Nanobody design against mitochondrial ribosomal protein S34

The target, from Chloropicon roscoffensis: MAAPLKQGVKLFEIVKKLPGLGIGRTVTRVTWPSDSYWRIVDVKPKVDGNSGKIWGYKVWKGEKQTSDHCKVFGSAKKVWTLLPKDAHPEKL

The starting nanobody: EVQLVESGGGLVRAGGSLRLSCAASLRPELFPLFYMGWFRQDPGKEREFVAAISGLSGRTSYPDSVKGRFTISKDNARNAVYLQMNNLKPEDTAVYYCAVGRFFTRDESEYPYWGQGTQVTVSS

Predicted starting complex, target first:
Amino acid sequence: MAAPLKQGVKLFEIVKKLPGLGIGRTVTRVTWPSDSYWRIVDVKPKVDGNSGKIWGYKVWKGEKQTSDHCKVFGSAKKVWTLLPKDAHPEKL
Amino acid sequence: EVQLVESGGGLVRAGGSLRLSCAASLRPELFPLFYMGWFRQDPGKEREFVAAISGLSGRTSYPDSVKGRFTISKDNARNAVYLQMNNLKPEDTAVYYCAVGRFFTRDESEYPYWGQGTQVTVSS
């Protein structure tokens, strides 16, 4: 039996638990195709520590879609998952 | 750090075929995660995109000038990428370069690492 489509969480729930607020890490949505993700480049939490602004760049099926510092839309949706640290390495 | 070595270039008559190889000195666990491209350049001209192949999915991209004649392929077990060139024309004469980067793209500026190139010469 297939897992439910809503296995993800809000994006801030992921980054708030990561060293350096997850800067440099990649995240994806549970419904997205392979090689589709955001790389986190900046995070500015609100005072409550449970929400905030998140910026990065988006890659869609391997193609870079945005500038290097673009606001991540939809961060409050419960659709996000963290990719392994080595899933999309930056250094060769 | 990263070394790319092209081979397989040479002199061929129009209508002939060549197969270029590019060996990459990447860690084997990383090579499947990166994107490979081929570019070519005549002396004094801008570098031209020839082919790209995505990391794990194997998606490919070609400009119209080579589509149907050239095929890029990737052998992750050998850390190698290939360019099969069929029905070669004099205008395919150029130095051919292998490149590796983090994105599936025709944009040469997104490829940080390049080989030294291999000459392909197509005579009439």
């Amino acid at each position: 039996m297939a897992a439910p489509l809503k296995q993800g969480v809000k994006l801030f729930e992921i980054v708030k638990k990561l060293p350096g607020l997850g800067i440099g890490r990649t995240v994806t949505r549970v419904t997205w195709p392979s090689d589709s993700y955001w790389r986190i480049v900046d995070v500015k939490p609100k005072v409550d520590g449970n929400s905030g602004k998140i910026w990065g760049y988006k890659v869609w099926k391997g193609e870079k879609q945005t500038s290097d510092h673009c606001k991540v839309f939809g961060s409050a949706k419960k659709v996000w998952t963290l990719l392994p640290k080595d899933a999309h390495p930056e250094k060769l | 750090e990263v070394q790319l070595v092209e081979s397989g270039g040479g002199l061929v008559r129009a209508g002939g075929s060549l197969r270029l190889s590019c060996a990459a000195s990447l860690r084997p666990e990383l090579f499947p995660l990166f994107y490979m491209g081929w570019f070519r350049q005549d002396p004094g001209k801008e570098r031209e995109f020839v082919a790209a192949i995505s990391g794990l999915s194997g998606r490919t991209s070609y400009p119209d000038s080579v589509k149907g004649r050239f095929t890029i392929s990737k052998d992750n077990a050998r850390n190698a990428v290939y360019l099969q060139m069929n029905n070669l024309k004099p205008e395919d004469t150029a130095v051919y370069y292998c490149a590796v980067g983090r994105f599936f793209t025709r944009d040469e500026s997104e490829y940080p690492y390049w080989g030294q190139g291999t000459q392909v010469t197509v005579s009439s």

The site comprises target strand residues Y37, Y57 and V59 and the loop stretches P33–D35, K61–K64 and D86–L92. Initially, binder Y35 hydrogen-bonds to target D35, CDR2 reaches target K61 and E63, CDR3 covers the strands and target G62, and several binder side chains gather around target L92. Numbering is sequential along each chain, with no antibody scheme applied.

All structures and changes in binding here come from computation, not experiment. Each mutation is in the binder, and each mutant is compared with the working design, the best so far.

1. Problem: Does predicted binding get worse or better with F34→I/P112→R? Solution: Better, most likely. In CDR1, the smaller I34 keeps contact with target L92 but gives up P89, and binder V100 eases away from L92. In CDR3, position 112 trades a glancing contact with target L92 for one with E90. Arginine may suit that acidic neighbor, but the contacts do not clearly explain the gain. Both mutations enter the working design.

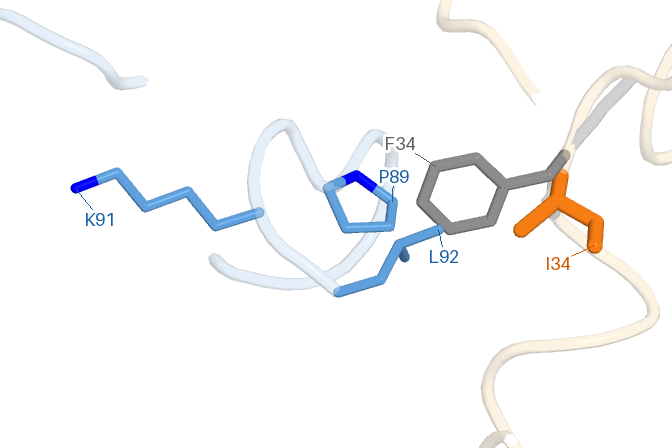
F34→I near target P89, K91 and L92, with the old side chain gray, the new one orange and target residues blue. The close-ups each come from a single predicted structure, whose polar contacts are dashed; the text follows the consensus of the predictions, so the two can differ.

2. Problem: Predicted gain, loss or no change from R59→Y/F103→R/F104→N? Solution: A large loss, with no reliable docking. Binder R59 normally bonds to the target's K61 backbone and E63 carboxylate, while F103 and F104 in CDR3 cover target Y57, V59 and G62–K64. Removing a salt bridge and making the aromatic pair polar could each be costly.

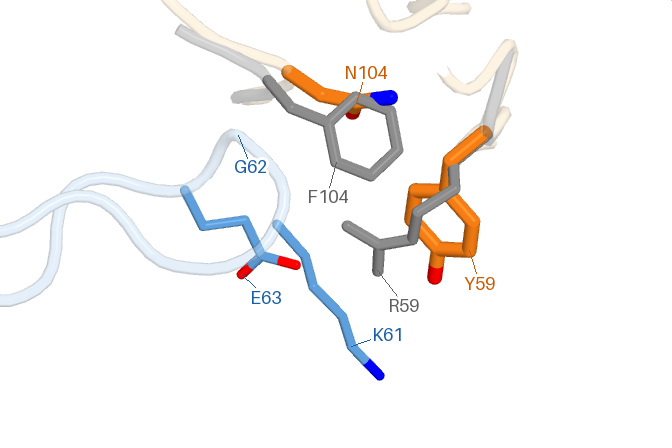
R59→Y and F104→N, laid onto the earlier pose, near target K61, G62 and E63.

3. Problem: Can S57→K/F104→T out-bind the working design in the model? Solution: No, it falls far short, and its placement is uncertain. Binder S57 in CDR2 hydrogen-bonds to target D35. Lysine offers a complementary charge but may be too long, while threonine offers less surface than F104 to target G62 and E63.

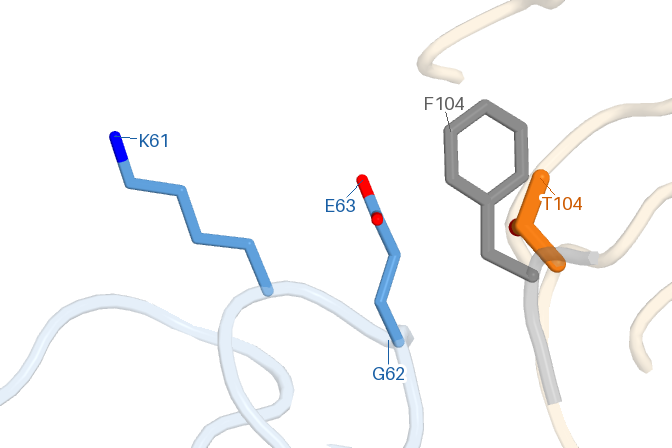
F104→T, laid onto the earlier pose, near target K61, G62 and E63.

4. Problem: Does F103→Y improve or worsen predicted binding? Solution: It worsens it. The ring still lies against target V59 and K64, but its contact with target Y57 becomes a hydrogen bond, and binder R102 loses its own bond to Y57. The added hydroxyl seems to displace an existing partner, at a spot better suited to a plain nonpolar ring.

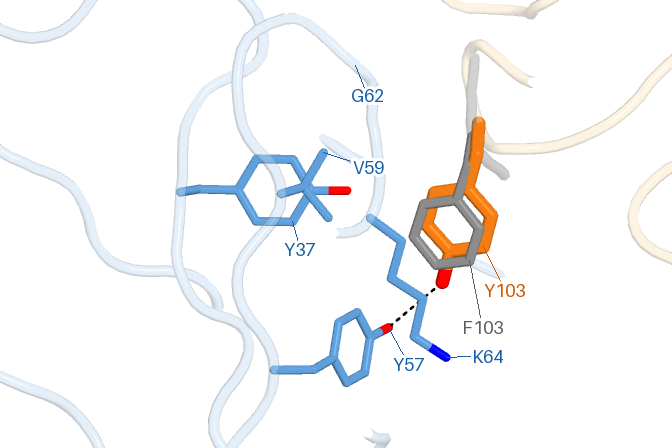
F103→Y among target Y37, Y57, V59, G62 and K64.

5. Problem: If L26→A were made, would predicted binding suffer? Solution: Yes, it would. L26 in CDR1 only grazes target L92, yet with alanine there is no lasting contact and the nanobody docks differently. So faint a contact hardly explains this; leucine may also support the loop's shape.

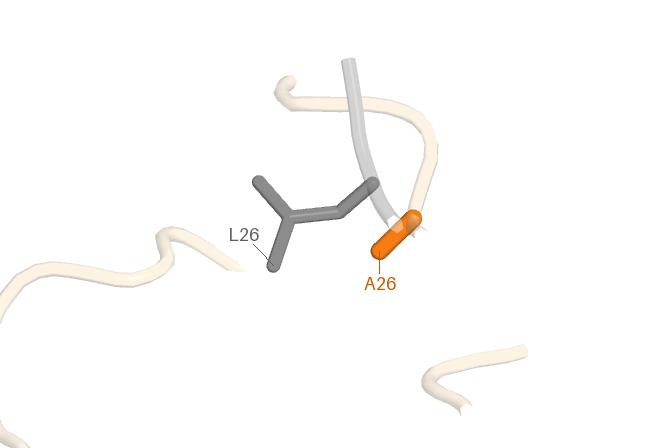
L26→A, with the old binder laid onto the new pose and no target residue close enough to draw.

6. Problem: Would you expect L26→H/R102→Y to help the binder engage the target? Solution: No, it should hinder engagement severely, and no dependable complex emerges. R102 in CDR3 forms a salt bridge with target E90 and a hydrogen bond with Y57. Tyrosine cannot supply that charge, and histidine also replaces the leucine near target L92, so either may contribute.

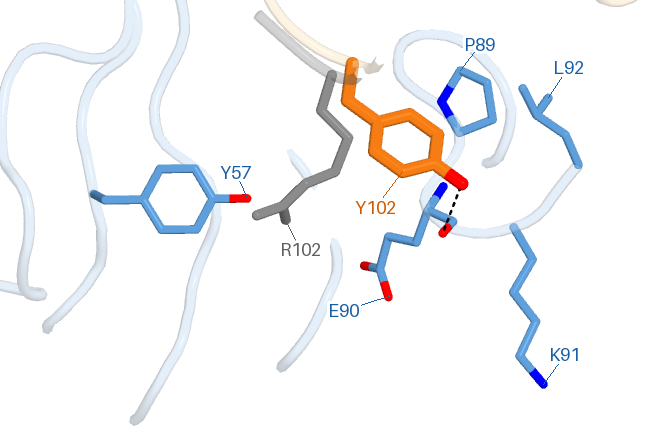
R102→Y near target Y57, P89, E90, K91 and L92.

7. Problem: Does modelled binding get worse or better with V100→Q/F103→V? Solution: Much worse, most likely, with the binding mode unresolved. Glutamine puts a longer, polar group at a CDR3 position that brushes target L92. Valine is nonpolar but probably too short to span target Y57, V59 and K64 as F103 does.

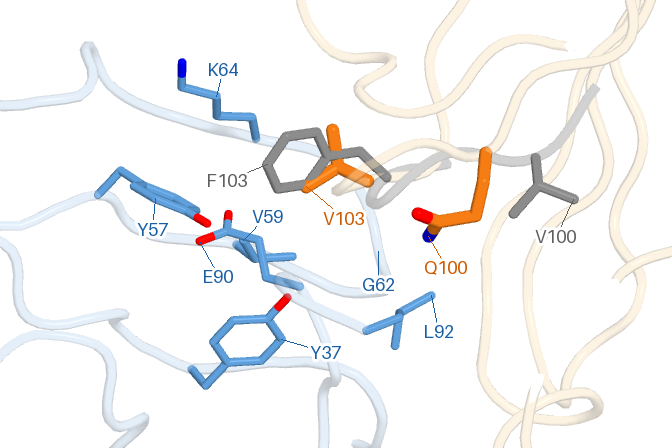
V100→Q and F103→V, with target Y57, V59, K64 and L92 among the residues drawn.

8. Problem: Computed gain, loss or no change from R59→K? Solution: Essentially no change. Lysine reproduces arginine's hydrogen bond to the target's K61 backbone and its salt bridge with E63. A long, positive side chain seems sufficient at this CDR2 position. The working design keeps arginine.

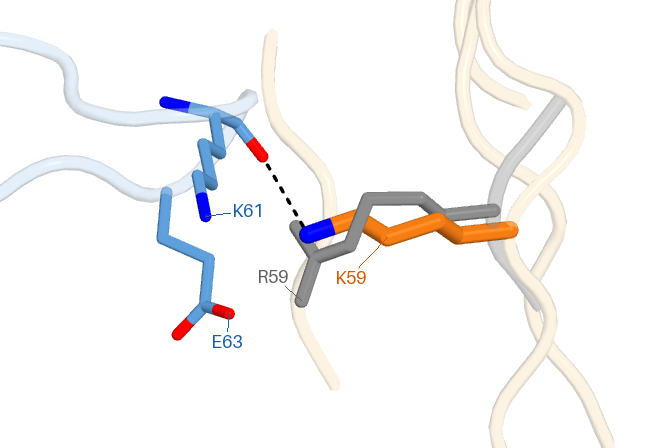
R59→K beside target K61 and E63.

9. Problem: Can L33→H out-bind the working design? Solution: Yes, it is predicted to. This CDR1 position shifts its contact from target P89 to A87. The flat, polar ring may suit the exposed loop better than leucine, although the contacts leave the reason open. The gain comes even with binder E29 now close to the like-charged target D86. H33 joins the working design.

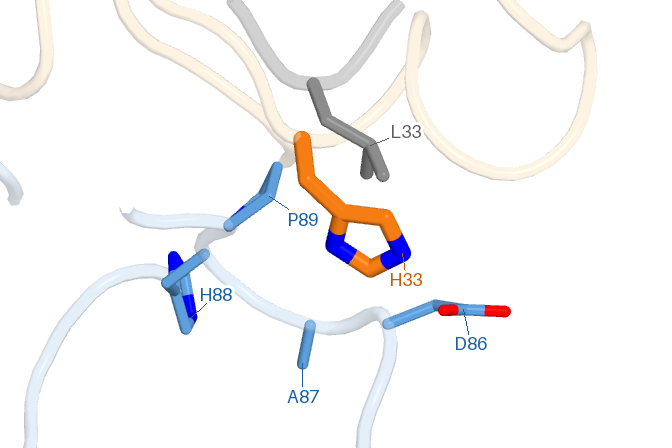
L33→H beside target D86, A87, H88 and P89.

10. Problem: Does Y35→E/S57→D/F103→Y improve or worsen computed binding? Solution: It worsens it greatly, leaving no trustworthy placement. Binder Y35 and S57 both hydrogen-bond to target D35, and acids in their place would probably repel it. The mutant also carries F103→Y, already unfavorable alone.

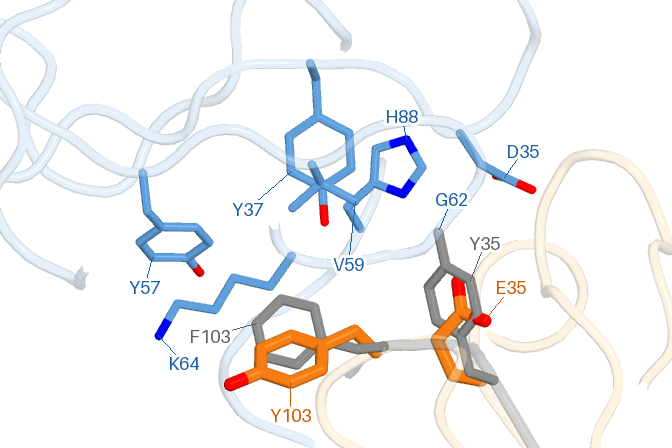
Y35→E and F103→Y, laid onto the earlier pose, with target D35, Y37, Y57 and V59 among the residues drawn.

11. Problem: If L56→T were made, would modelled binding suffer? Solution: No, it would hold about steady. This CDR2 position keeps its backbone hydrogen bond to target D35, and threonine adds a side-chain bond. That may bring little because D35 is already well supplied with donors. The working design keeps leucine.

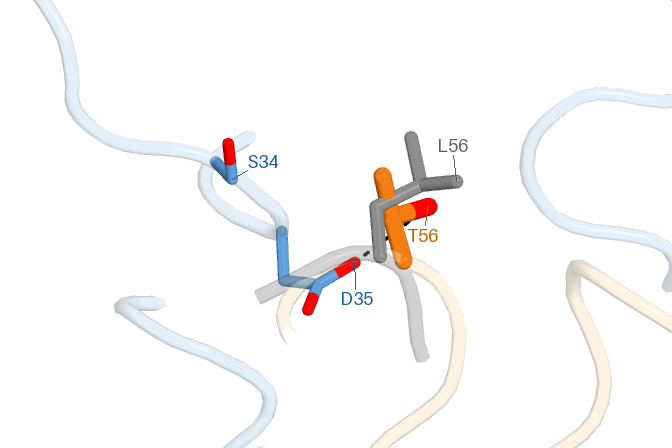
L56→T beside target S34 and D35.

12. Problem: Would you expect L26→G/R27→S/R59→K to help engagement? Solution: No, it should hinder it badly, and the model finds no convincing arrangement. Binder L26 now rests against target L92, and R27 forms a salt bridge with target D86; glycine and serine can reproduce neither. Since R59→K was neutral earlier, the CDR1 mutations are the likelier cause.

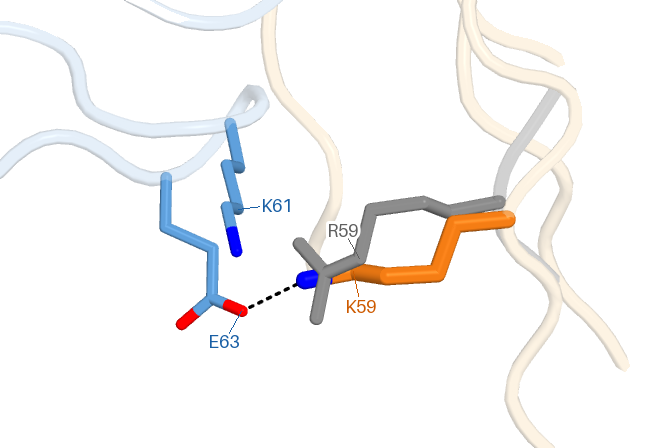
R59→K near target K61 and E63.

13. Problem: Does predicted binding get worse or better with G55→D/F104→P? Solution: Far worse, most likely, with docking left in doubt. The backbone of binder G55 hydrogen-bonds to target D35, so aspartate brings like charges together. Proline lacks an amide hydrogen and restricts the chain, which could disrupt the backbone bond between binder position 104 and target G62.

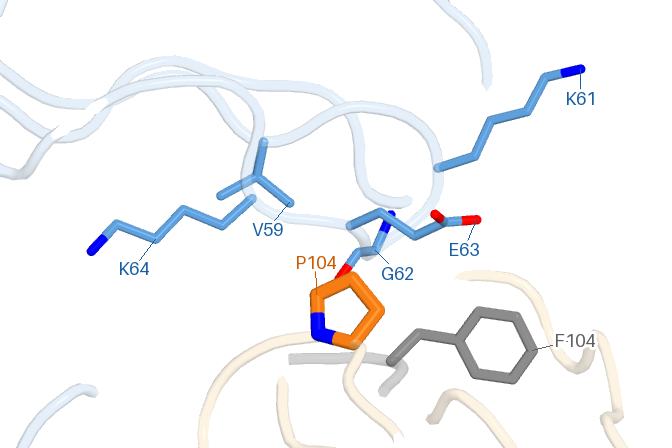
F104→P, laid onto the earlier pose, near target V59 and K61–K64.

14. Problem: Predicted gain, loss or no change from Y35→R/L56→H? Solution: A large loss. Binder R35 makes a salt bridge with target D35 and hydrogen bonds to Y37 and H88, but gives up the ring's contact with G62. Binder H56 only skims D35, and binder S57 loses its bonds to it. The new polar contacts apparently fail to repay the disruption around D35.

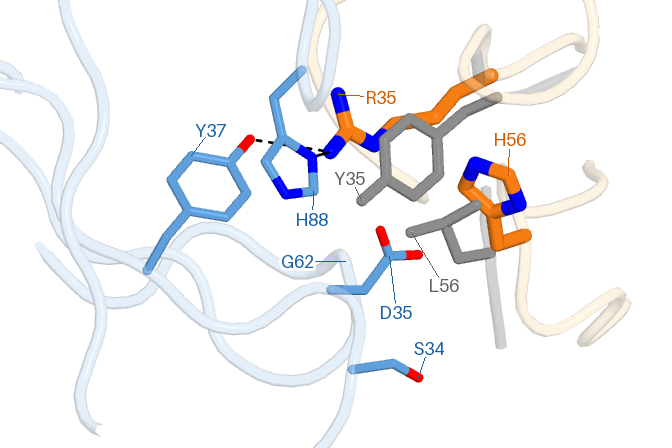
Y35→R and L56→H near target S34, D35, Y37, G62 and H88.

15. Problem: Can L30→N/Y35→W/F104→Y out-bind the working design in the model? Solution: No, it falls far short and gives no credible complex. Asparagine replaces a CDR1 leucine that lies against target D86 and P89. Tryptophan removes the binder hydroxyl suited to target D35, and both enlarged aromatics may crowd target G62. Their effects cannot be separated.

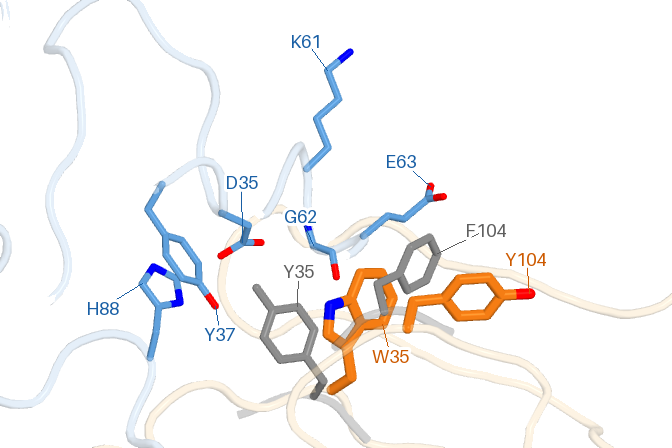
Y35→W and F104→Y, laid onto the earlier pose, with target D35, G62 and E63 among the residues drawn.

16. Problem: Does L30→R/S57→G/R59→I improve or worsen predicted binding? Solution: It worsens it sharply, and the bound orientation is unclear. Arginine might pair with target D86, but it replaces leucine's nonpolar contact with P89. In CDR2, glycine removes a hydroxyl serving target D35, and isoleucine cannot bond to target K61 or E63 as binder R59 does.

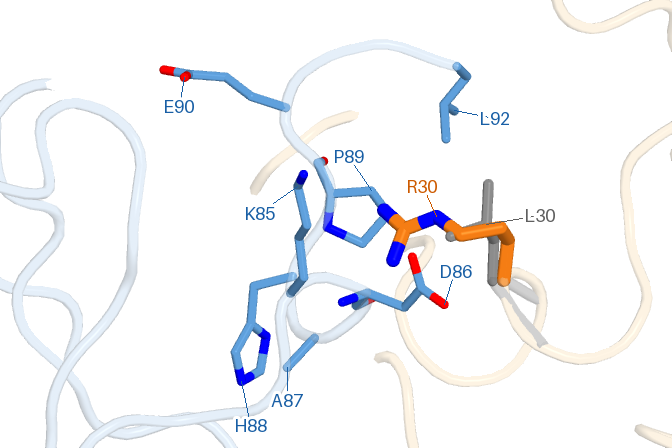
L30→R, laid onto the earlier pose, near target K85–E90 and L92.

17. Problem: If Y35→F/S54→V were made, would computed binding suffer? Solution: Yes, heavily. Both new side chains touch target D35, but neither has the hydroxyl with which its predecessor bonded to it. Binder S57 also loses a hydrogen bond to D35, and binder R102 its salt bridge with target E90. Enclosing a carboxylate while removing its donors is a plausible cause.

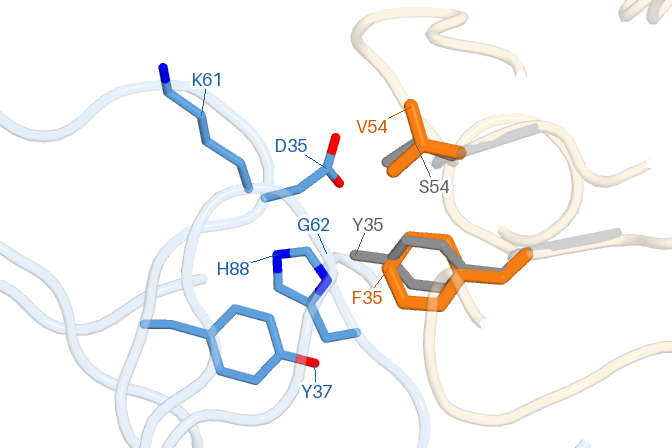
Y35→F and S54→V near target D35, Y37, K61, G62 and H88.

18. Problem: Would you expect S54→T/L56→R/F104→L to help engagement? Solution: Yes, it should help greatly. Binder L104 preserves the backbone bond to target G62 and the packing against G62 and E63. Binder T54 touches target D35 without serine's hydrogen bond, R56 makes no persistent contact, and S57 loses its backbone bond to D35. Elsewhere, binder H33 gains target D86 and P89, E29 leaves D86, and R59 bonds to the target's S34 backbone. The benefit may lie in this resettling, and no single mutation can be credited. All three are kept.

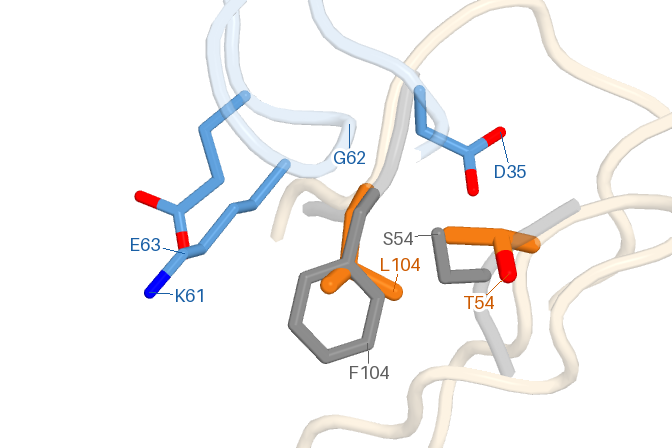
S54→T and F104→L near target D35, K61, G62 and E63.

The best design carries L33→H/F34→I/S54→T/L56→R/F104→L/P112→R. It is predicted to bind far better than the starting nanobody, with a confidently modelled interface.

Its sequence: EVQLVESGGGLVRAGGSLRLSCAASLRPELFPHIYMGWFRQDPGKEREFVAAITGRSGRTSYPDSVKGRFTISKDNARNAVYLQMNNLKPEDTAVYYCAVGRFLTRDESEYRYWGQGTQVTVSS

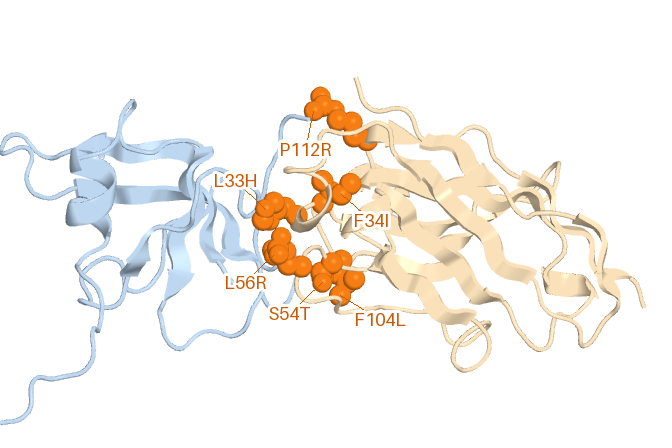
The final complex, with the target pale blue, the binder pale orange and side chains that differ from the start as orange spheres.

The predictions favor a binder that supplies target D35 with hydrogen-bond donors, especially the hydroxyls of binder Y35 and S57. They favor a long, positive side chain at binder position 59, which pairs with target E63 earlier and with D35 in the final model, and arginine at 102 facing target E90. The target's Y57, V59 and K64 patch suits phenylalanine at binder 103. At binder 104, leucine or phenylalanine covers target G62 and E63 while the backbone bonds to G62. The target's D86–L92 loop suits histidine at binder 33, with nonpolar support from V2, L26, L30, I34 and the ring of Y113.

Taken singly, a hydroxyl on binder F103 and shortening L26 are both disfavored. On the weaker evidence of combined mutations, the predictions also argue against acids near target D35, replacing binder Y35, removing the positive charge at 59 or 102, and putting a polar residue or proline at 104.